Mutating a minibinder against a bacterial HEAT repeat protein

The target is a bacterial HEAT repeat domain-containing protein, possibly a single domain of it.

Target sequence: MENQQDTASTLKMIADYMEKGFLDNIVDMFKRDKSLYLLIGSLIGDERSRVRIGTVALVETLKAKDADNLLSAIAGIAEFLNASNATIRGDAAYLLGIIGHRDALAFLKENTNDENELVRETVEEAIEEIKDRDADA

Starting binder: DEEEELENREITEEDKKAVEKILKKFEEMMKKADPEDRELVLFFYRNKILRIKRKNPKLYRKYRPKIEEIFEKAEKLQ

Predicted structure:
Amino acid sequence: MENQQDTASTLKMIADYMEKGFLDNIVDMFKRDKSLYLLIGSLIGDERSRVRIGTVALVETLKAKDADNLLSAIAGIAEFLNASNATIRGDAAYLLGIIGHRDALAFLKENTNDENELVRETVEEAIEEIKDRDADA
Amino acid sequence: DEEEELENREITEEDKKAVEKILKKFEEMMKKADPEDRELVLFFYRNKILRIKRKNPKLYRKYRPKIEEIFEKAEKLQ
Repeated sequence: MENQQDTASTLKMIADYMEKGFLDNIVDMFKRDKSLYLLIGSLIGDERSRVRIGTVALVETLKAKDADNLLSAIAGIAEFLNASNATIRGDAAYLLGIIGHRDALAFLKENTNDENELVRETVEEAIEEIKDRDADA
Repeated sequence: DEEEELENREITEEDKKAVEKILKKFEEMMKKADPEDRELVLFFYRNKILRIKRKNPKLYRKYRPKIEEIFEKAEKLQ
């Protein structure tokens, strides 16, 4: 039972740090505790726009500093490609594009027919971004 | 090396037209959007701009004053 309480407490702390602009502290937390990468999906599912914006900034920073560990976030982020909120679906697709790993392609390709035009555009952009990286490799 | 390569990339007329088209489309969509859709439009176009910043930082810096002006206006309409 304590793991669920610890997870909720950890998510609250991360959100508080995002609102205070303490991104470096959050980056350090993620580098020290790789299980936190599994929480990125929960962060983009947050209804508060400042938390979602902070999560995008966090993932961009982690991509530059700790890219190998971002791979563990893919499945959790991909779950939100089916969220009821179009903004959340779009941010999930955008984050998968930032991560830029081929493991995300199957999830994105399953979701190319979103009812929302802007979500569809974001999914297509993410697919292109991932394919461009594979071509460079 | 990747950041240095992106900084050395030449800005083309096609690049300028693409950014200006995105900004014009954003303004049009914000004016047409019902209040409930405006946050959605803001978030998606913010991400399009962030993608430009990531992939073509020189182009982003050239357009930064215009981008900031347009987004500030759009946010005040909410």

All structures and binding changes here are computer predictions, not laboratory measurements.

Round 1 is N47L+K55N, and the binder is predicted to grip the target worse than the starting design. The mutations remove an amide and a positive charge from its third helix. Neither design settles into a reliable pose, so contacts cannot explain the loss.

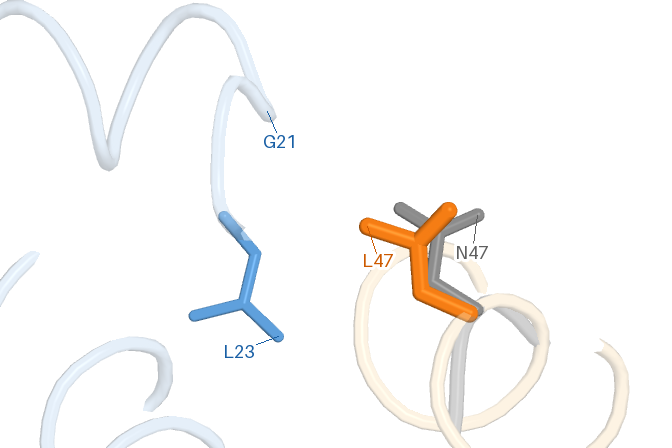
N47L near target G21 and L23, with the old binder laid onto the new pose; old side chains are gray, new ones orange and target residues blue. These views use one predicted model apiece and draw its polar contacts as dashes; a bond that most other predictions lack is treated as absent in the text.

Round 2 tries R51K, and predicted binding strength falls below the start. Lysine keeps the charge but offers fewer hydrogen bond donors. Whether that matters is unclear, since the pose remains uncertain.

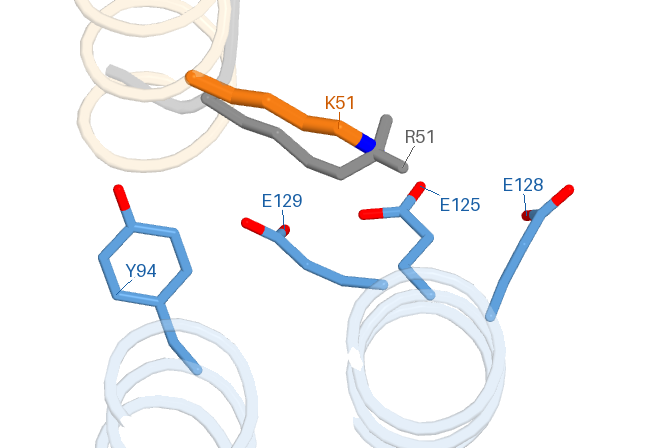
R51K with target Y94, E125, E128 and E129.

In round 3, N47Y+R54L yields a binder expected to hold less firmly. Both changes make the third helix more hydrophobic, but there is no dependable pose to interpret.

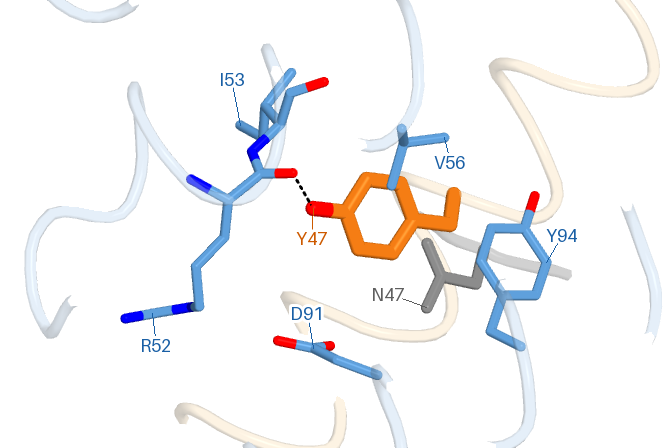
N47Y with target R52, I53, V56, D91 and Y94.

Round 4 brings E39A+F44W, and computed affinity goes down. An acid is removed and an aromatic ring enlarged, again without a clear docking position. The starting sequence remains the working design.

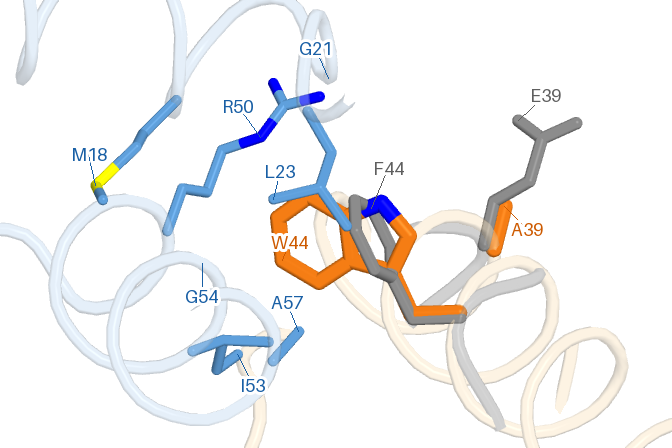
E39A+F44W near target M18, G21, L23, R50, I53, G54 and A57, with the old binder laid onto the new pose.

For K24S in round 5, the modelled interface binds better, and this becomes the working design. A credible pose now appears, yet the new serine, on the binder's second helix, has no stable contact with the target. The effect is presumably indirect.

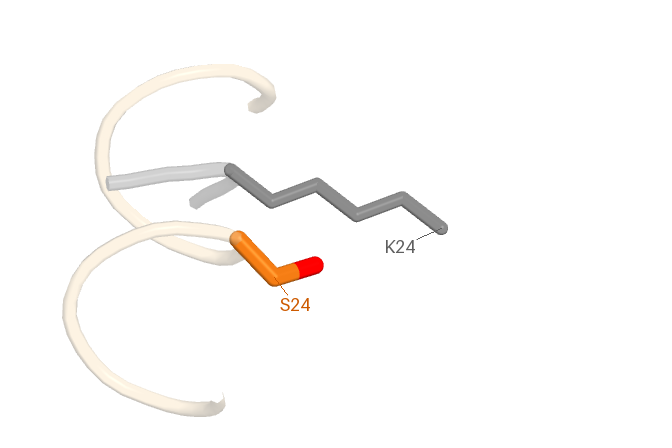
K24S, with no target residue close enough to draw.

With M29W in round 6, the predicted grip is about the same. Methionine and tryptophan both rest against target L118 from the second helix, so the extra bulk seems to add little. Methionine stays.

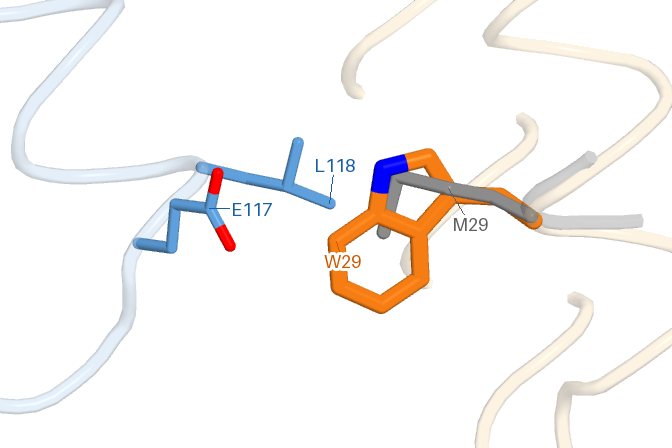
M29W with target E117 and L118.

In round 7, predicted binding strength for F43Y+R51W seems level with the working design, but the binder docks differently. Binder F43 lies against target I53 and T87, whereas the tyrosine meets target G21. Binder R51 leans on target Y94 and forms a salt bridge with E129, whereas the tryptophan meets target A64 and K65. The tie therefore says little about how these side chains suit the earlier site. Neither is kept.

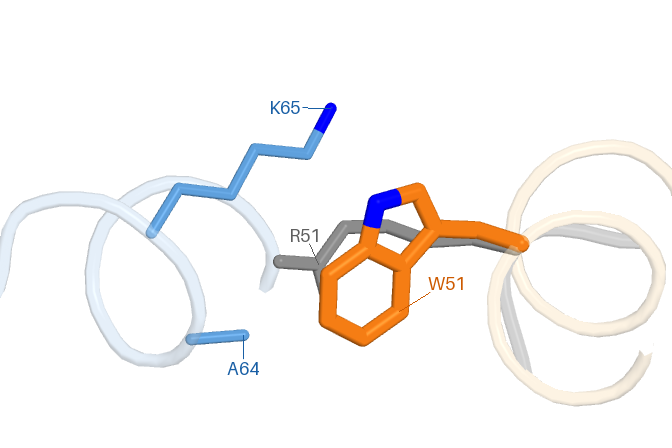
R51W near target A64 and K65, with the old binder laid onto the new pose.

In round 8, R51L+K55L yields a binder predicted to grip far less firmly, and it is discarded. In the working design, binder R51 pairs with target E129, and binder K55 lies against that same glutamate, though close to the like-charged target R133. With the leucines, no reliable pose remains. Stripping positive charge from beside an acidic patch is a plausible cause, but the mutations cannot be judged separately.

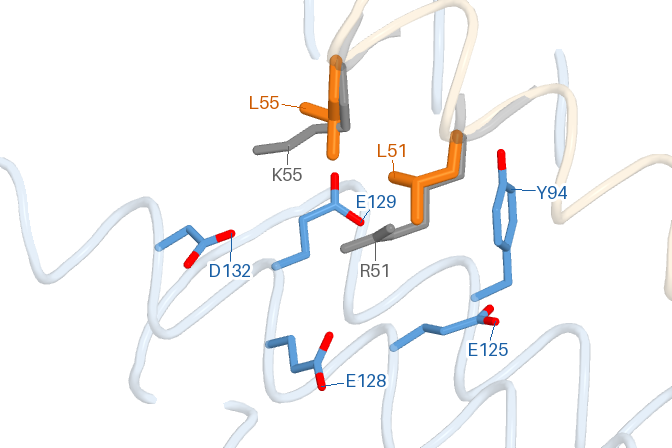
R51L+K55L with target Y94, E125, E128, E129 and D132, the variant laid onto the earlier design's pose.

Round 9 tests E39D+F44H, and computed affinity rises sharply. Binder E39 only grazes target S49, while the aspartate forms a salt bridge with target R52 and a hydrogen bond to T87. Binder F44 sits against target A86, T87, G90, L118 and V119. The histidine still packs against L118, now also against E121, and hydrogen bonds to target E121, T122 and the L118 backbone. The backbone of binder L40 gains a hydrogen bond to target T87 too.

Histidine keeps a flat ring while adding polar nitrogens, which probably suits a spot where hydrophobic and polar groups meet. The gain belongs to the pair of mutations, and both enter the working design.

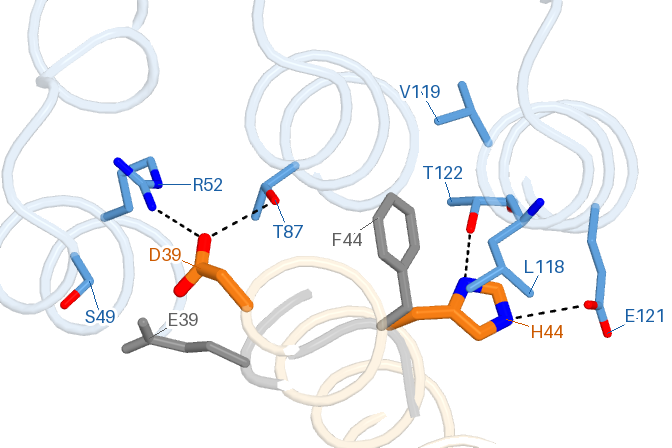
E39D+F44H with target S49, R52, T87, L118, V119, E121 and T122.

For D39E+L50M in round 10, the interface is predicted to bind better, and both are carried forward. The restored glutamate keeps the bonds to target R52 and T87 and also packs against T87, so either acid can serve here. Binder L50 only brushes target V56, E60 and Y94, whereas the longer, more flexible methionine settles against E60.

The neighbours adjust as well. Binder R46 gains a salt bridge to target E60, and binder R54 comes to rest on target I98. Binder R54 and K55 lose their salt bridges to target E129, and binder H44 loses its bond to the target L118 backbone. The improvement may reflect this overall reseating of the helix.

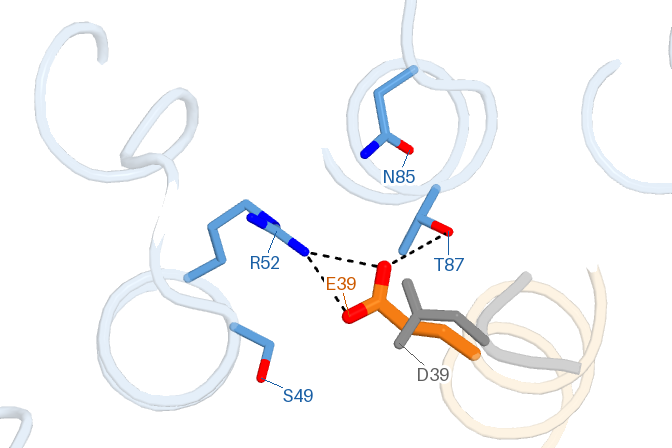
D39E with target S49, R52, N85 and T87.

With V41M+R46W in round 11, the binder is expected to grip much worse, and the pair is dropped. Binder position 41 hardly reaches target L118 with either side chain. Binder R46 lies along target I53 and pairs its charge with E60, while tryptophan finds no lasting contact. Packing also disappears between binder M29, M50 and R54 and target L118, E60 and I98, respectively. Losing the arginine is the likelier cause, although V41M may contribute.

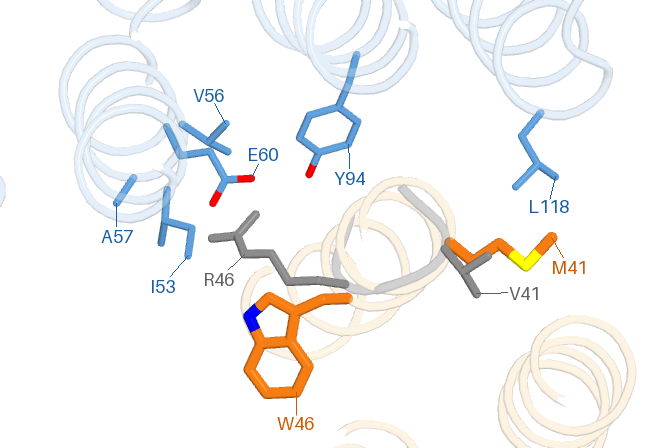
V41M+R46W with target I53, V56, A57, E60, Y94 and L118.

In round 12, computed binding strength for K53R+L77M is roughly level, so the working design stands. Neither position, on the binder's third and fourth helices, engages the target steadily before or after.

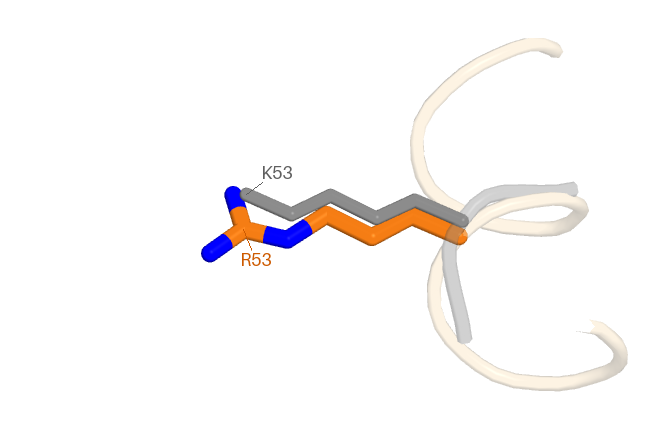
K53R, with no target residue close enough to draw.

Round 13 returns to R51K, which now yields a binder predicted to grip about as firmly. Lysine preserves the salt bridge to target E129, although binder H44 loses its hydrogen bond to target E121. Either positive side chain appears adequate in this pose, unlike in round 2, so a mutation's effect can depend on its background. Arginine is retained.

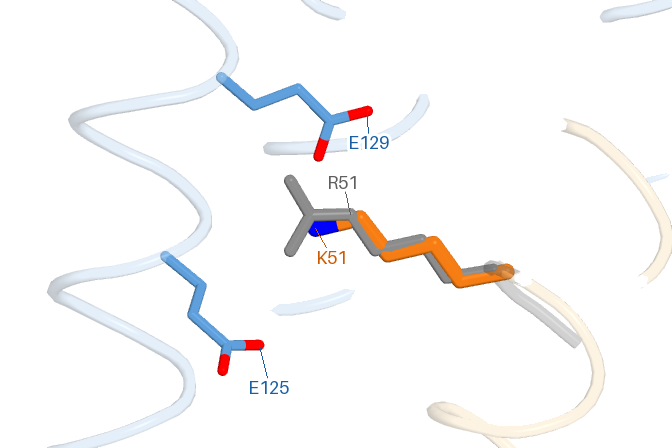
R51K with target E125 and E129.

Round 14 tries F43A, and modelled affinity stays about flat. The phenylalanine covers target S49, I53 and T87, while alanine just skims T87 and D91. Binder E39 and L40 lose their hydrogen bonds to target T87, and binder R46 leaves target I53. Meanwhile, binder H44 regains its bond to the target L118 backbone, and binder R54 its salt bridge to target E129. These gains may offset the losses. The mutation is not adopted.

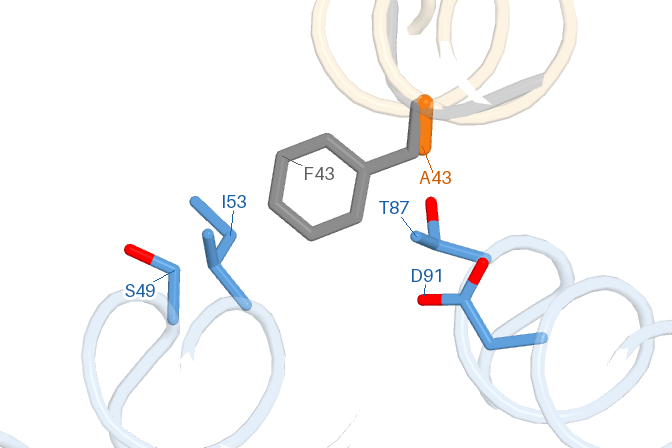
F43A with target S49, I53, T87 and D91.

For K55F in round 15, the interface is predicted to bind far worse, and lysine stays. Binder K55 makes only glancing contact with target E129, yet with phenylalanine the pose becomes unreliable. So light a contact does not explain so large a drop. Longer-range attraction to the acidic patch may matter, which would fit the losses in rounds 1 and 8, where this charge is also removed.

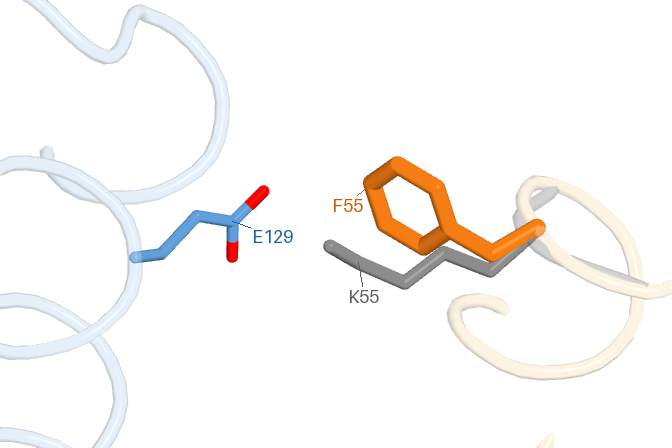
K55F near target E129, the variant laid onto the earlier design's pose.

With K53R alone in round 16, the predicted grip is essentially unchanged. The charge is conserved, and neither side chain holds a contact with the target. The working design is left as it is.

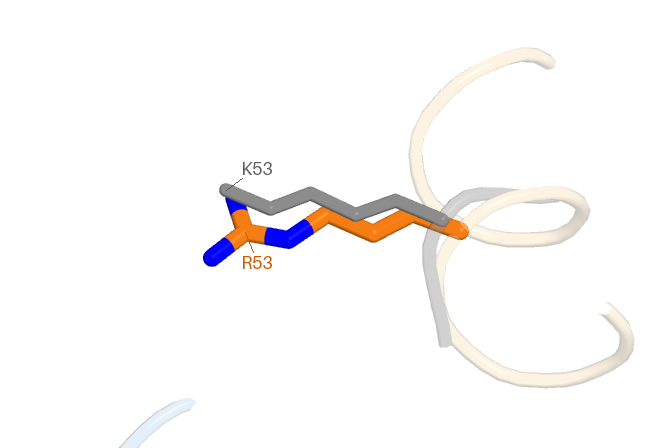
K53R, with no target residue near enough to show.

In round 17, predicted binding strength for M50Q seems level with the working design. Glutamine is similar in length to methionine and lies against target E60 too, suggesting that reach matters more here than hydrophobicity. Methionine is kept.

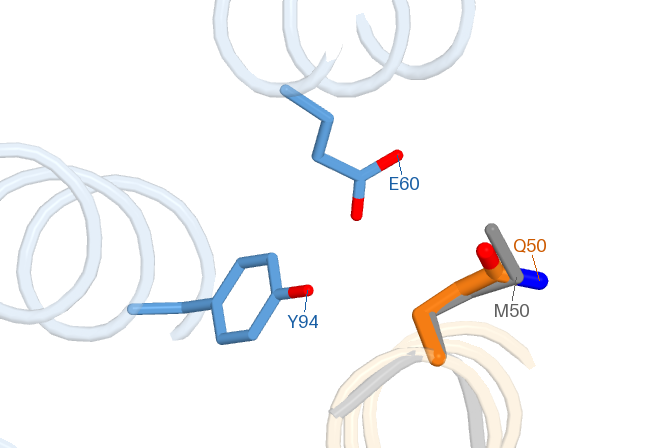
M50Q with target E60 and Y94.

The best design overall is the one from round 10, carrying K24S+F44H+L50M, with position 39 back at glutamate. It has a confidently modelled interface and is predicted to bind far better than the start.

Final binder: DEEEELENREITEEDKKAVEKILSKFEEMMKKADPEDRELVLFHYRNKIMRIKRKNPKLYRKYRPKIEEIFEKAEKLQ

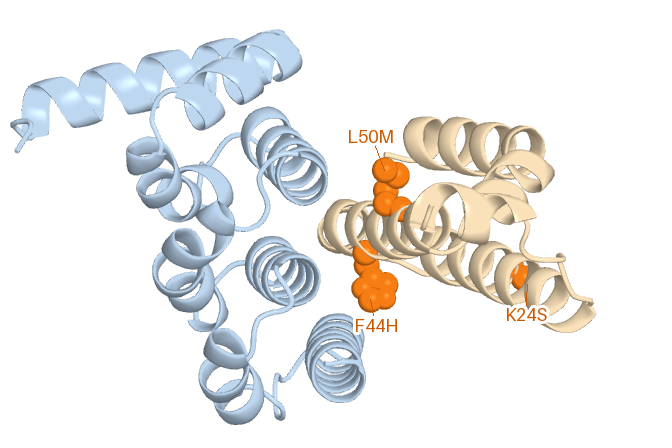
The whole final complex, with the target pale blue, the binder pale orange and side chains that differ from the start as orange spheres.

The predictions favor a binder whose third helix carries the interface, with charges that complement the target. At one end, an acid at binder position 39 meets target R52 and T87, and histidine at 44 bonds to target E121 and T122. Further along, positive side chains face acidic ones: binder R46 and R54 pair with target E60, binder K48 with target E121 and E125, and arginine or lysine at binder position 51 with target E129. Binder N47 hydrogen bonds to target D91 and rests on Y94.

Hydrophobic packing comes from binder M29 and L40 around target L118 and from binder F43 on target I53, though that ring appears dispensable. Binder position 50 accepts methionine or glutamine, and serine is preferred to lysine at 24, away from the interface. Above all, the predictions argue against trading the third helix's positive residues for hydrophobic ones: K55F does so on its own, and every large predicted loss includes such a swap.